# Editing a nanobody against a VapC toxin

The target is a type II toxin-antitoxin system VapC family toxin from Chloroflexota.

Target sequence: MNYLLDTCVINELISTHPNPDVIGFVDSLEQEEIYLSVITVGEITKGIHLLPNSERKRQLETWLRDAFLARFDGHILPLDTKVFMRWGELSANLERLGLPPASAMDSLIAATALTHQMVLVTMHEDDFRNTQLEIVNPW

Starting nanobody, numbered sequentially: QVQLQESGGGLVQAGGSLRLSCAASGNTYSVYPMGWYRQAPGKEREFVAAIYSKIVILYADSVKGRFTISRDNAKNTVYLQMNSLKPEDTAVYYCASRSQEYWGQGTQVTVSS

Predicted structure:
């Protein structure tokens, strides 16, 4: 079973007091089963750059550059043509059903998970309710 | 309530290796994520390494490629494998929670040239 970790999972793992249930769930997965979207890379990068200047900010910047990308090499999924076509299908289906659109970032994460047949790991299952994704909320 | 105990320090020649251990007892959930810090004489305590989870591990630039942090959850123990030691690594090494609420007593590492 392959898992796509939403950004909130990574944010939890790097906090100073992370939820032990989230840690326990992620630690139960095999490393080859864990995937990220390029969206998550971008969102984590943005979050670190918004931190006040501090030793913690410098440690996270070094981690992002030197450890995070290397650990997930080959497991960071791009927003390619196939994902965007799936996004178009998902977006059209939601509109046809009269359902509110997900945010652009959330719908692209959903399209990524659907395209690659992955379980989405997130605390925000309500944001993905209408996407037919298999979702795990480890919180 | 929570106690952290380091072990494994000692005297080693440059280029050598040591493995430090930090055993946690009591309510151990409150000490994770855990890290290693060090303090050389006349210097401030500095970050060495931290382990948040199996996929999130941080190192100071000065130790990357030489030091490896790991965790044995069954034993509530965090390890620091230190290879290719240099005289600049001479310090008292402390394990601590990343919140820095809980600290061990420290273990001396001395690297001779």
């Amino acid at each position: 079973m392959n898992y796509l970790l939403d950004t909130c999972v990574i944010n939890e793992l790097i906090s100073t007091h992370p939820n032990p249930d989230v840690i326990g769930f992620v630690d139960s997965l095999e490393q080859e089963e864990i995937y990220l979207s390029v969206i998550t890379v971008g969102e984590i990068t943005k979050g670190i750059h918004l931190l006040p200047n501090s030793e913690r900010k410098r440690q996270l910047e070094t981690w992002l550059r030197d450890a995070f990308l290397a650990r997930f090499d080959g497991h960071i999924l791009p927003l390619d043509t196939k994902v965007f076509m799936r996004w178009g299908e998902l977006s059209a289906n939601l509109e046809r059903l009269g359902l509110p659109p997900a945010s652009a970032m959330d719908s692209l994460i959903a399209a990524t998970a659907l395209t690659h047949q992955m379980v989405l790991v997130t605390m925000h299952e309500d944001d993905f309710r209408n996407t037919q994704l298999e979702i795990v909320n480890p919180w | 309530q929570v106690q952290l105990q380091e072990s494994g320090g000692g005297l080693v020649q440059a280029g050598g290796s040591l493995r430090l251990s930090c055993a946690a007892s009591g309510n151990t959930y409150s000490v994770y994520p855990m890290g290693w810090y060090r303090q050389a004489p006349g210097k401030e305590r500095e970050f060495v390494a931290a382990i948040y989870s199996k996929i999130v591990i941080l190192y100071a630039d000065s130790v990357k490629g030489r030091f490896t942090i790991s965790r044995d959850n069954a034993k509530n123990t965090v390890y620091l494998q230190m290879n290719s030691l240099k005289p600049e690594d001479t310090a008292v090494y402390y394990c601590a929670s990343r919140s820095q609420e809980y600290w061990g007593q420290g273990t001396q590492v001395t690297v001779s040239s």

All structures and binding changes here are computer predictions, not lab measurements.

## Step 1

Q: What's the likely effect of glutamate in place of the nanobody's Ser53, plus phenylalanine in place of Ser99?

A: Likely a large loss in binding. Ser53 grazes the target's Leu13, Ile23 and Asp27, and Ser99 grazes its His17. The variant has no reliable pose. Crowding or repulsion from Asp27 could be responsible, but neither edit is tested alone.

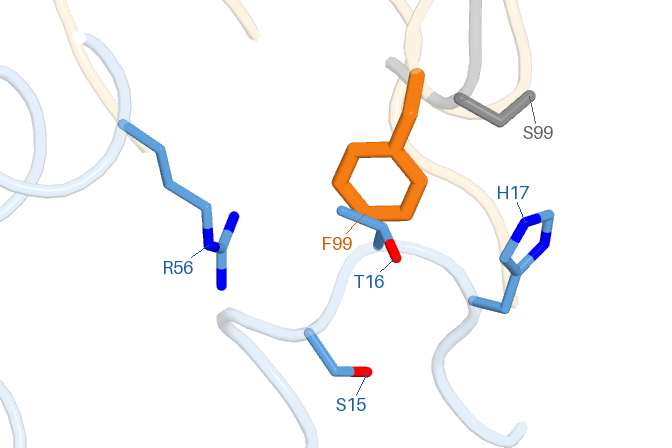
Phenylalanine in place of Ser99, laid onto the earlier pose near Thr16 and His17, with the old side chain gray, the new one orange and the target's residues blue. Here and below, any dashes link polar atoms that lie close in one sampled model; the description keeps to bonds found in a majority of the models.

## Step 2

Q: With tryptophan in place of Tyr52 and valine in place of Ser53, is predicted binding stronger or weaker?

A: Much weaker. Tyr52, in the CDR2 loop, rests against the target's Leu13 and Ile14, but the variant cannot be placed with confidence. Both edits add bulk, perhaps more than this patch accepts.

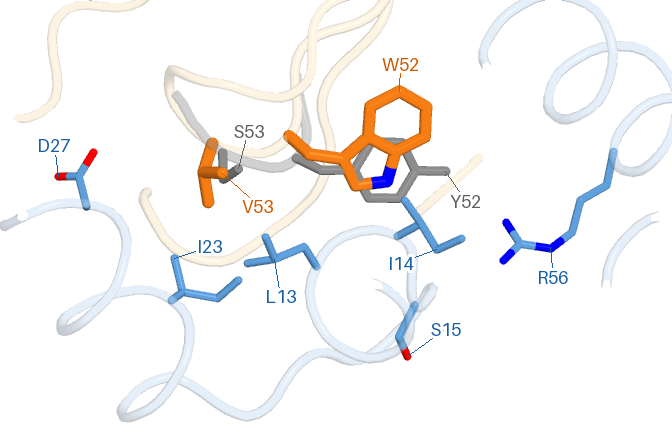
Tryptophan in place of Tyr52 and valine in place of Ser53, near the target's Leu13, Ile14 and Asp27.

## Step 3

Q: Does the variant with leucine in place of Tyr52 outperform the running best?

A: Yes, it is predicted to bind better, and it becomes the running best. Leucine only brushes the target's Leu13, Ile14 and Ile23, but neighboring Ser53 now settles against Leu13. Removing the ring may let the loop fit this hydrophobic patch more comfortably.

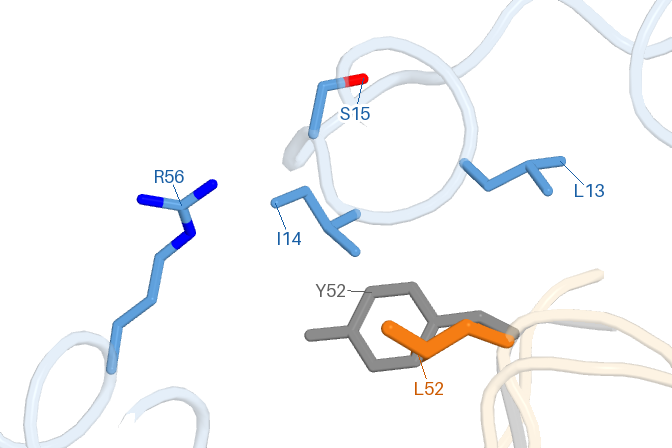
Leucine in place of Tyr52, near the target's Leu13 and Ile14.

## Step 4

Q: Is phenylalanine in place of Ile57 likely to be harmful to binding?

A: Yes, likely harmful. Ile57, in CDR2, skims the target's Trp63 and Arg71, while phenylalanine lies against that arginine. The closer contact doesn't explain the loss. Isoleucine stays.

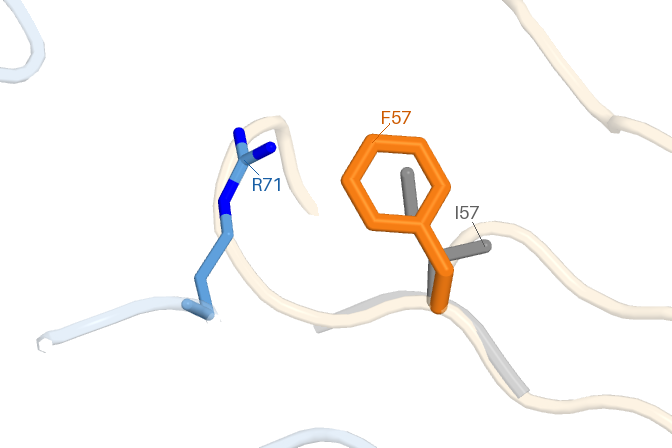
Phenylalanine in place of Ile57, beside the target's Arg71.

## Step 5

Q: Could phenylalanine in place of Leu52, with lysine in place of Arg98, weaken the interaction?

A: Yes, it likely weakens it greatly. In CDR3, Arg98 sits near the target's similarly charged Arg56, whereas lysine hydrogen-bonds to its Gln59. Phenylalanine restores ring packing on the target's Leu13 and Ile14, but Ser53 loses its hold on Leu13. That reversal of step 3 casts suspicion on the ring without clearing the lysine.

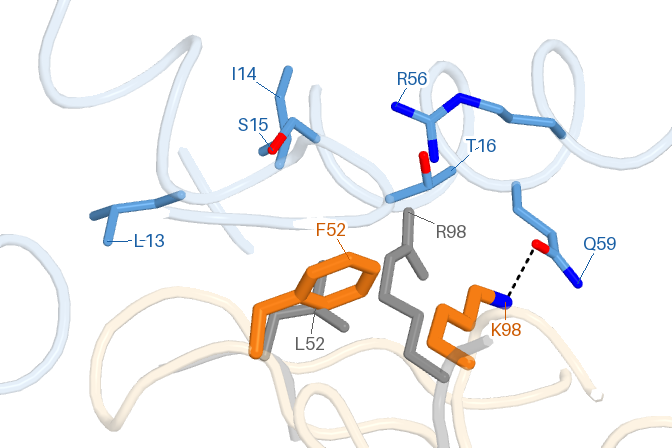
Phenylalanine in place of Leu52 and lysine in place of Arg98, with the target's Leu13, Ile14, Arg56 and Gln59.

## Step 6

Q: Does glutamate in place of Lys54 improve or worsen predicted binding?

A: It worsens it sharply. This CDR2 lysine lies against the target's Asp27, hydrogen-bonds to it through its own backbone, and bonds to the backbone of Asp27 and Leu29. With glutamate, no dependable pose emerges. A negative charge probably suits neither the aspartate nor the backbone oxygens.

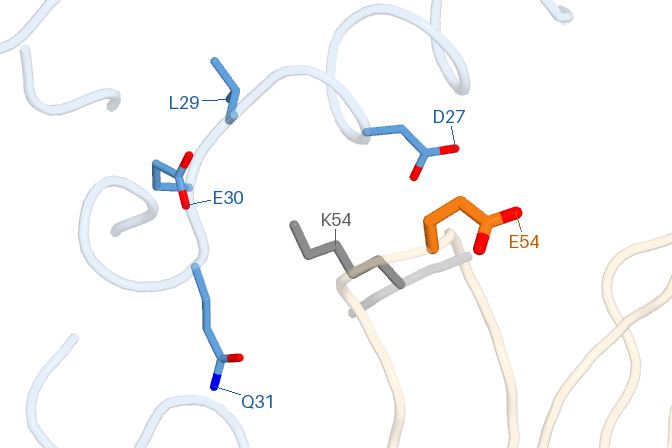
Glutamate in place of Lys54, near the target's Asp27, Leu29 and Glu30.

## Step 7

Q: What's the likely effect of aspartate in place of Val56 and glutamine in place of Arg98?

A: Likely a large loss in binding. Val56, in CDR2, nestles among the target's Leu13, Ile14 and Trp63, and the variant's pose is uncertain. Glutamine removes a positive charge near the target's Arg56, so the likelier culprit is aspartate, a charge that would be costly to bury.

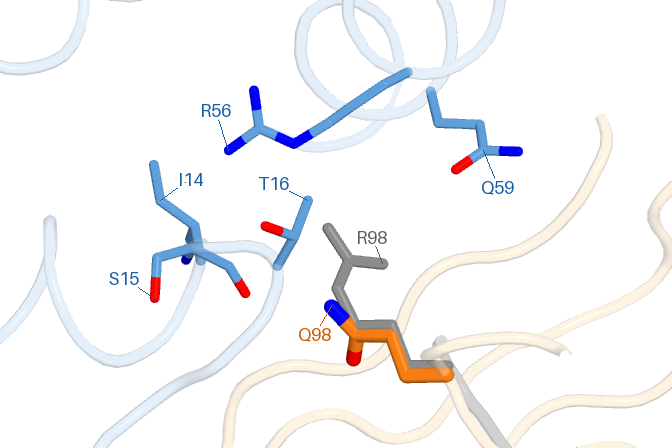
Glutamine in place of Arg98, laid onto the earlier pose near the target's Arg56 and Gln59.

## Step 8

Q: With arginine in place of Tyr29 and tyrosine in place of Arg98, is predicted binding stronger or weaker?

A: Stronger, and both edits join the running best. Tyr29, in CDR1, has no lasting contact, whereas arginine meets the target's Pro20 and forms a salt bridge with Asp21. Tyr98 trades an unfavorable charge pairing for packing on the target's Thr16 and Gln59, plus a hydrogen bond to Gln59. The nanobody's Ser99 also settles onto the target's His17. Either edit could account for the gain.

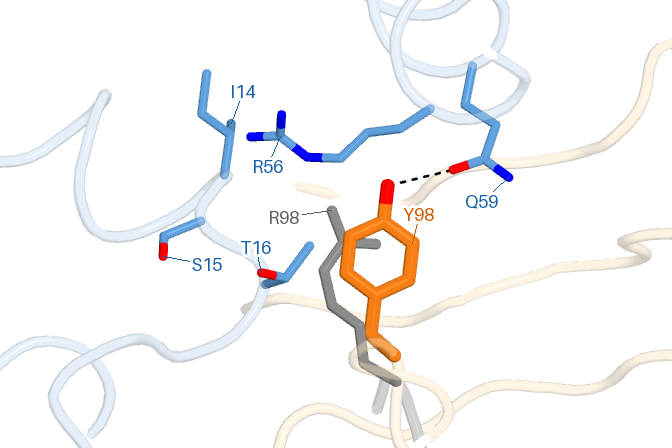
Tyrosine in place of Arg98, near the target's Thr16, Arg56 and Gln59.

## Step 9

Q: Does the variant with valine in place of Leu58 and threonine in place of Ser99 outperform the running best?

A: No, it is predicted to underperform badly. Leu58, in CDR2, reaches the target's Leu60 and Trp63, while the shorter valine meets Gln59 and Trp63. Threonine keeps the His17 contact and adds the target's Thr16, which Tyr98 loses. Both the shorter reach and the disturbed tyrosine could matter.

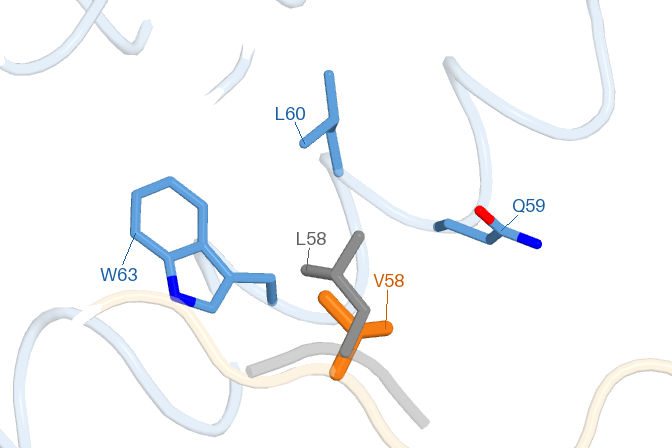
Valine in place of Leu58, with the target's Gln59, Leu60 and Trp63.

## Step 10

Q: Is threonine in place of Val31 likely to be harmful to binding?

A: No, likely neutral. Val31, in CDR1, makes no consistent contact. Threonine touches the target's Ile23, as the nanobody's Pro33 now does too, but these contacts apparently add little. Valine stays.

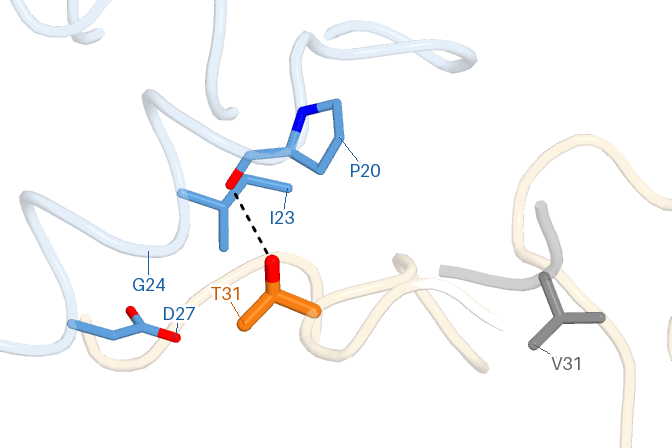
Threonine in place of Val31 near the target's Pro20 and Ile23, with the old binder laid onto the new pose.

## Step 11

Q: Could leucine in place of Ser99 weaken the interaction?

A: Yes, it likely weakens it greatly. Serine contacts the target's His17, and leucine adds Thr16, which Tyr98 again loses. This lone edit repeats the pattern of step 9, suggesting that a larger residue at 99 competes with the tyrosine for space.

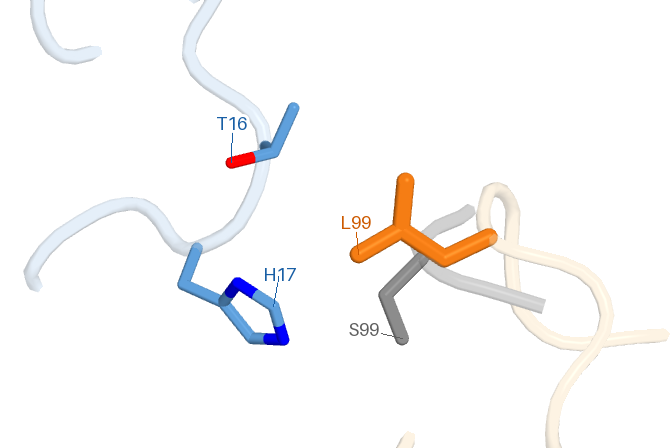
Leucine in place of Ser99, beside the target's Thr16 and His17.

## Step 12

Q: Does arginine in place of Ser53, with lysine in place of Tyr98, improve or worsen predicted binding?

A: It worsens it sharply. Ser53 sits against the target's Leu13 and Tyr98 against its Thr16 and Gln59, but the variant finds no trustworthy pose. Arginine may be too large, and lysine could bring positive charge back near the target's Arg56.

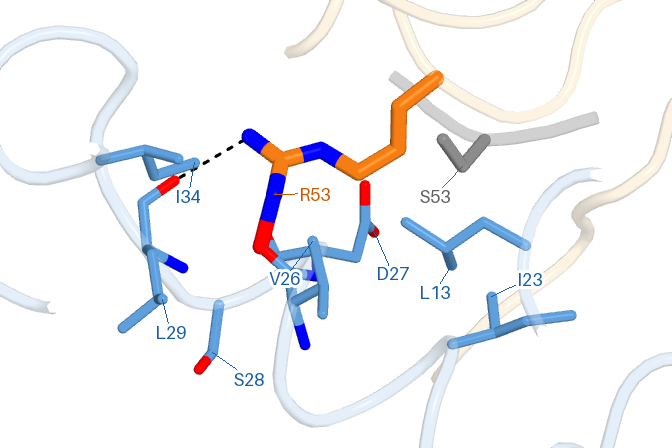
Arginine in place of Ser53, near the target's Leu13, Ile23 and Asp27.

## Step 13

Q: What's the likely effect of glycine in place of Arg29 and phenylalanine in place of Ile55?

A: Likely no real change, so neither is kept. Glycine gives up the target's Pro20 and the Asp21 salt bridge. Ile55, in CDR2, contacts the target's Leu13, Val26 and Phe72, while phenylalanine shifts to Val26, Gln31 and Ile34. The nanobody's Val56 also loses the target's Ile14. Either the bridge matters little or the ring compensates.

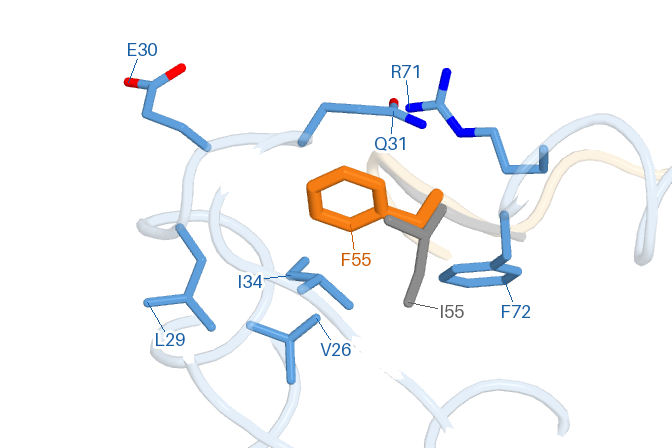
Phenylalanine in place of Ile55, among the target's Val26, Gln31, Ile34 and Phe72.

## Step 14

Q: With alanine in place of Pro33 and valine in place of Ile55, is predicted binding stronger or weaker?

A: Weaker. Pro33, in CDR1, rests on the target's Pro18, a contact alanine doesn't sustain. Valine keeps the target's Phe72 but loses Leu13 and Val26. Both edits remove hydrophobic packing, so both may contribute.

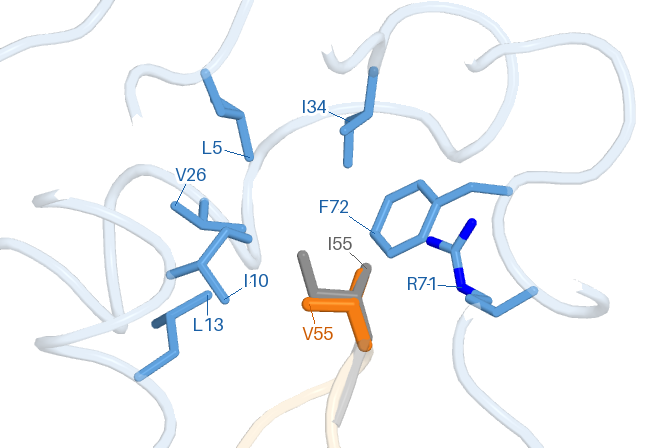
Valine in place of Ile55, with the target's Leu13, Val26 and Phe72.

## Step 15

Q: Does the variant with leucine in place of Met34 and isoleucine in place of Val56 outperform the running best?

A: Yes, it is predicted to bind better, and both edits carry forward. Neither residue at CDR1 position 34 holds a contact with the target. Isoleucine meets the target's Leu13, Ile14 and Trp63, just as valine does, so the contacts don't explain the gain. Its extra carbon may fill the patch better, or Leu34 may act indirectly.

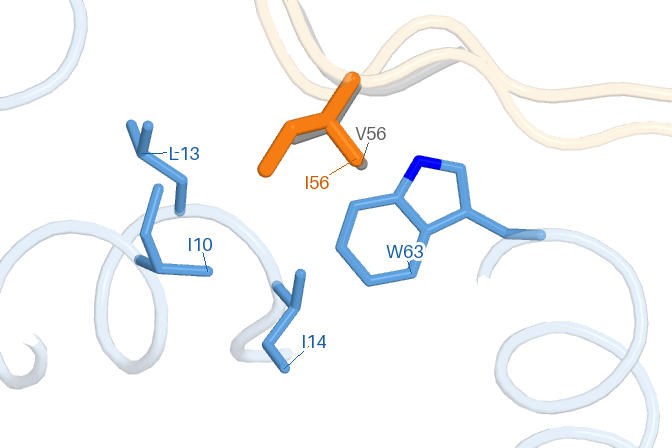
Isoleucine in place of Val56, among the target's Leu13, Ile14 and Trp63.

## Step 16

Q: Is proline in place of Arg29, with valine in place of Tyr98, likely to be harmful to binding?

A: Yes, likely harmful, so neither is kept. Proline drops the salt bridge to the target's Asp21 and only grazes Pro20. Valine loses the tyrosine's packing on the target's Thr16, Arg56 and Gln59, and its hydrogen bond. The salt bridge from the nanobody's Asp61 to the target's Arg65 also disappears. The edits' shares cannot be separated.

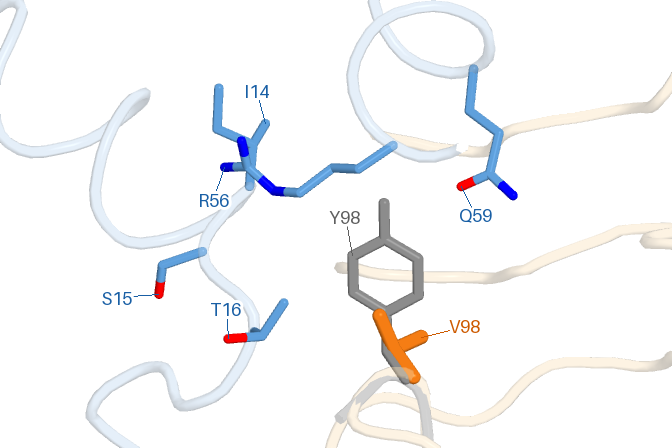
Valine in place of Tyr98, near the target's Thr16, Arg56 and Gln59.

## What this target wants

The best design overall comes from step 15. It carries Arg29, Leu34, Leu52, Ile56 and Tyr98, has a confidently modelled interface, and is predicted to bind far better than the start.

Final sequence: QVQLQESGGGLVQAGGSLRLSCAASGNTRSVYPLGWYRQAPGKEREFVAAILSKIIILYADSVKGRFTISRDNAKNTVYLQMNSLKPEDTAVYYCASYSQEYWGQGTQVTVSS

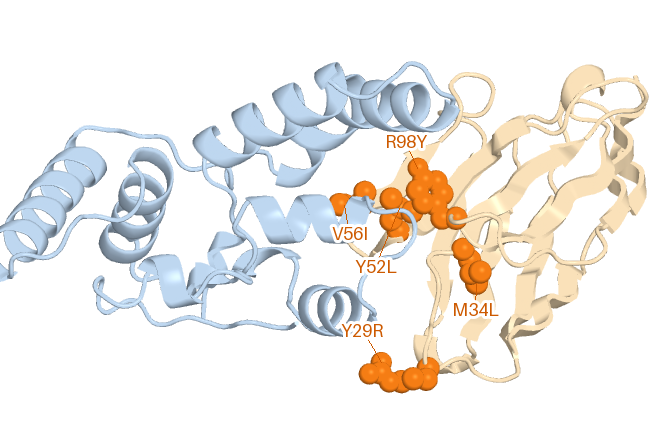
The final complex, with the target pale blue, the binder pale orange and side chains that differ from the start as orange spheres.

The predictions favor a hydrophobic CDR2, with Leu52, Ile55, Ile56 and Leu58 covering the target's Leu13, Ile14, Val26, Leu60, Trp63 and Phe72. Within that loop, they favor a small serine at 53 and a lysine at 54 facing the target's Asp27. In CDR3, they favor an uncharged tyrosine at 98 against the target's Gln59, with serine at 99 leaving it room.

Around the edges, the nanobody's Pro33 rests on the target's Pro18, and its Arg29 pairs with Asp21, though that bridge may be dispensable. The framework's Asp61, Lys64 and Arg71, never edited, form modelled salt bridges with the target's Arg65, Asp66 and Asp27, respectively.

The clearest things to avoid, each tested alone, are glutamate at 54, phenylalanine at 57 and leucine at 99. Less certainly, the predictions disfavor aromatic rings at 52, larger residues at 53, shorter ones at 55 or 58, aspartate at 56 and positive charge at 98. Extra contacts alone do not ensure better predicted binding, and fit with neighboring residues appears to matter more.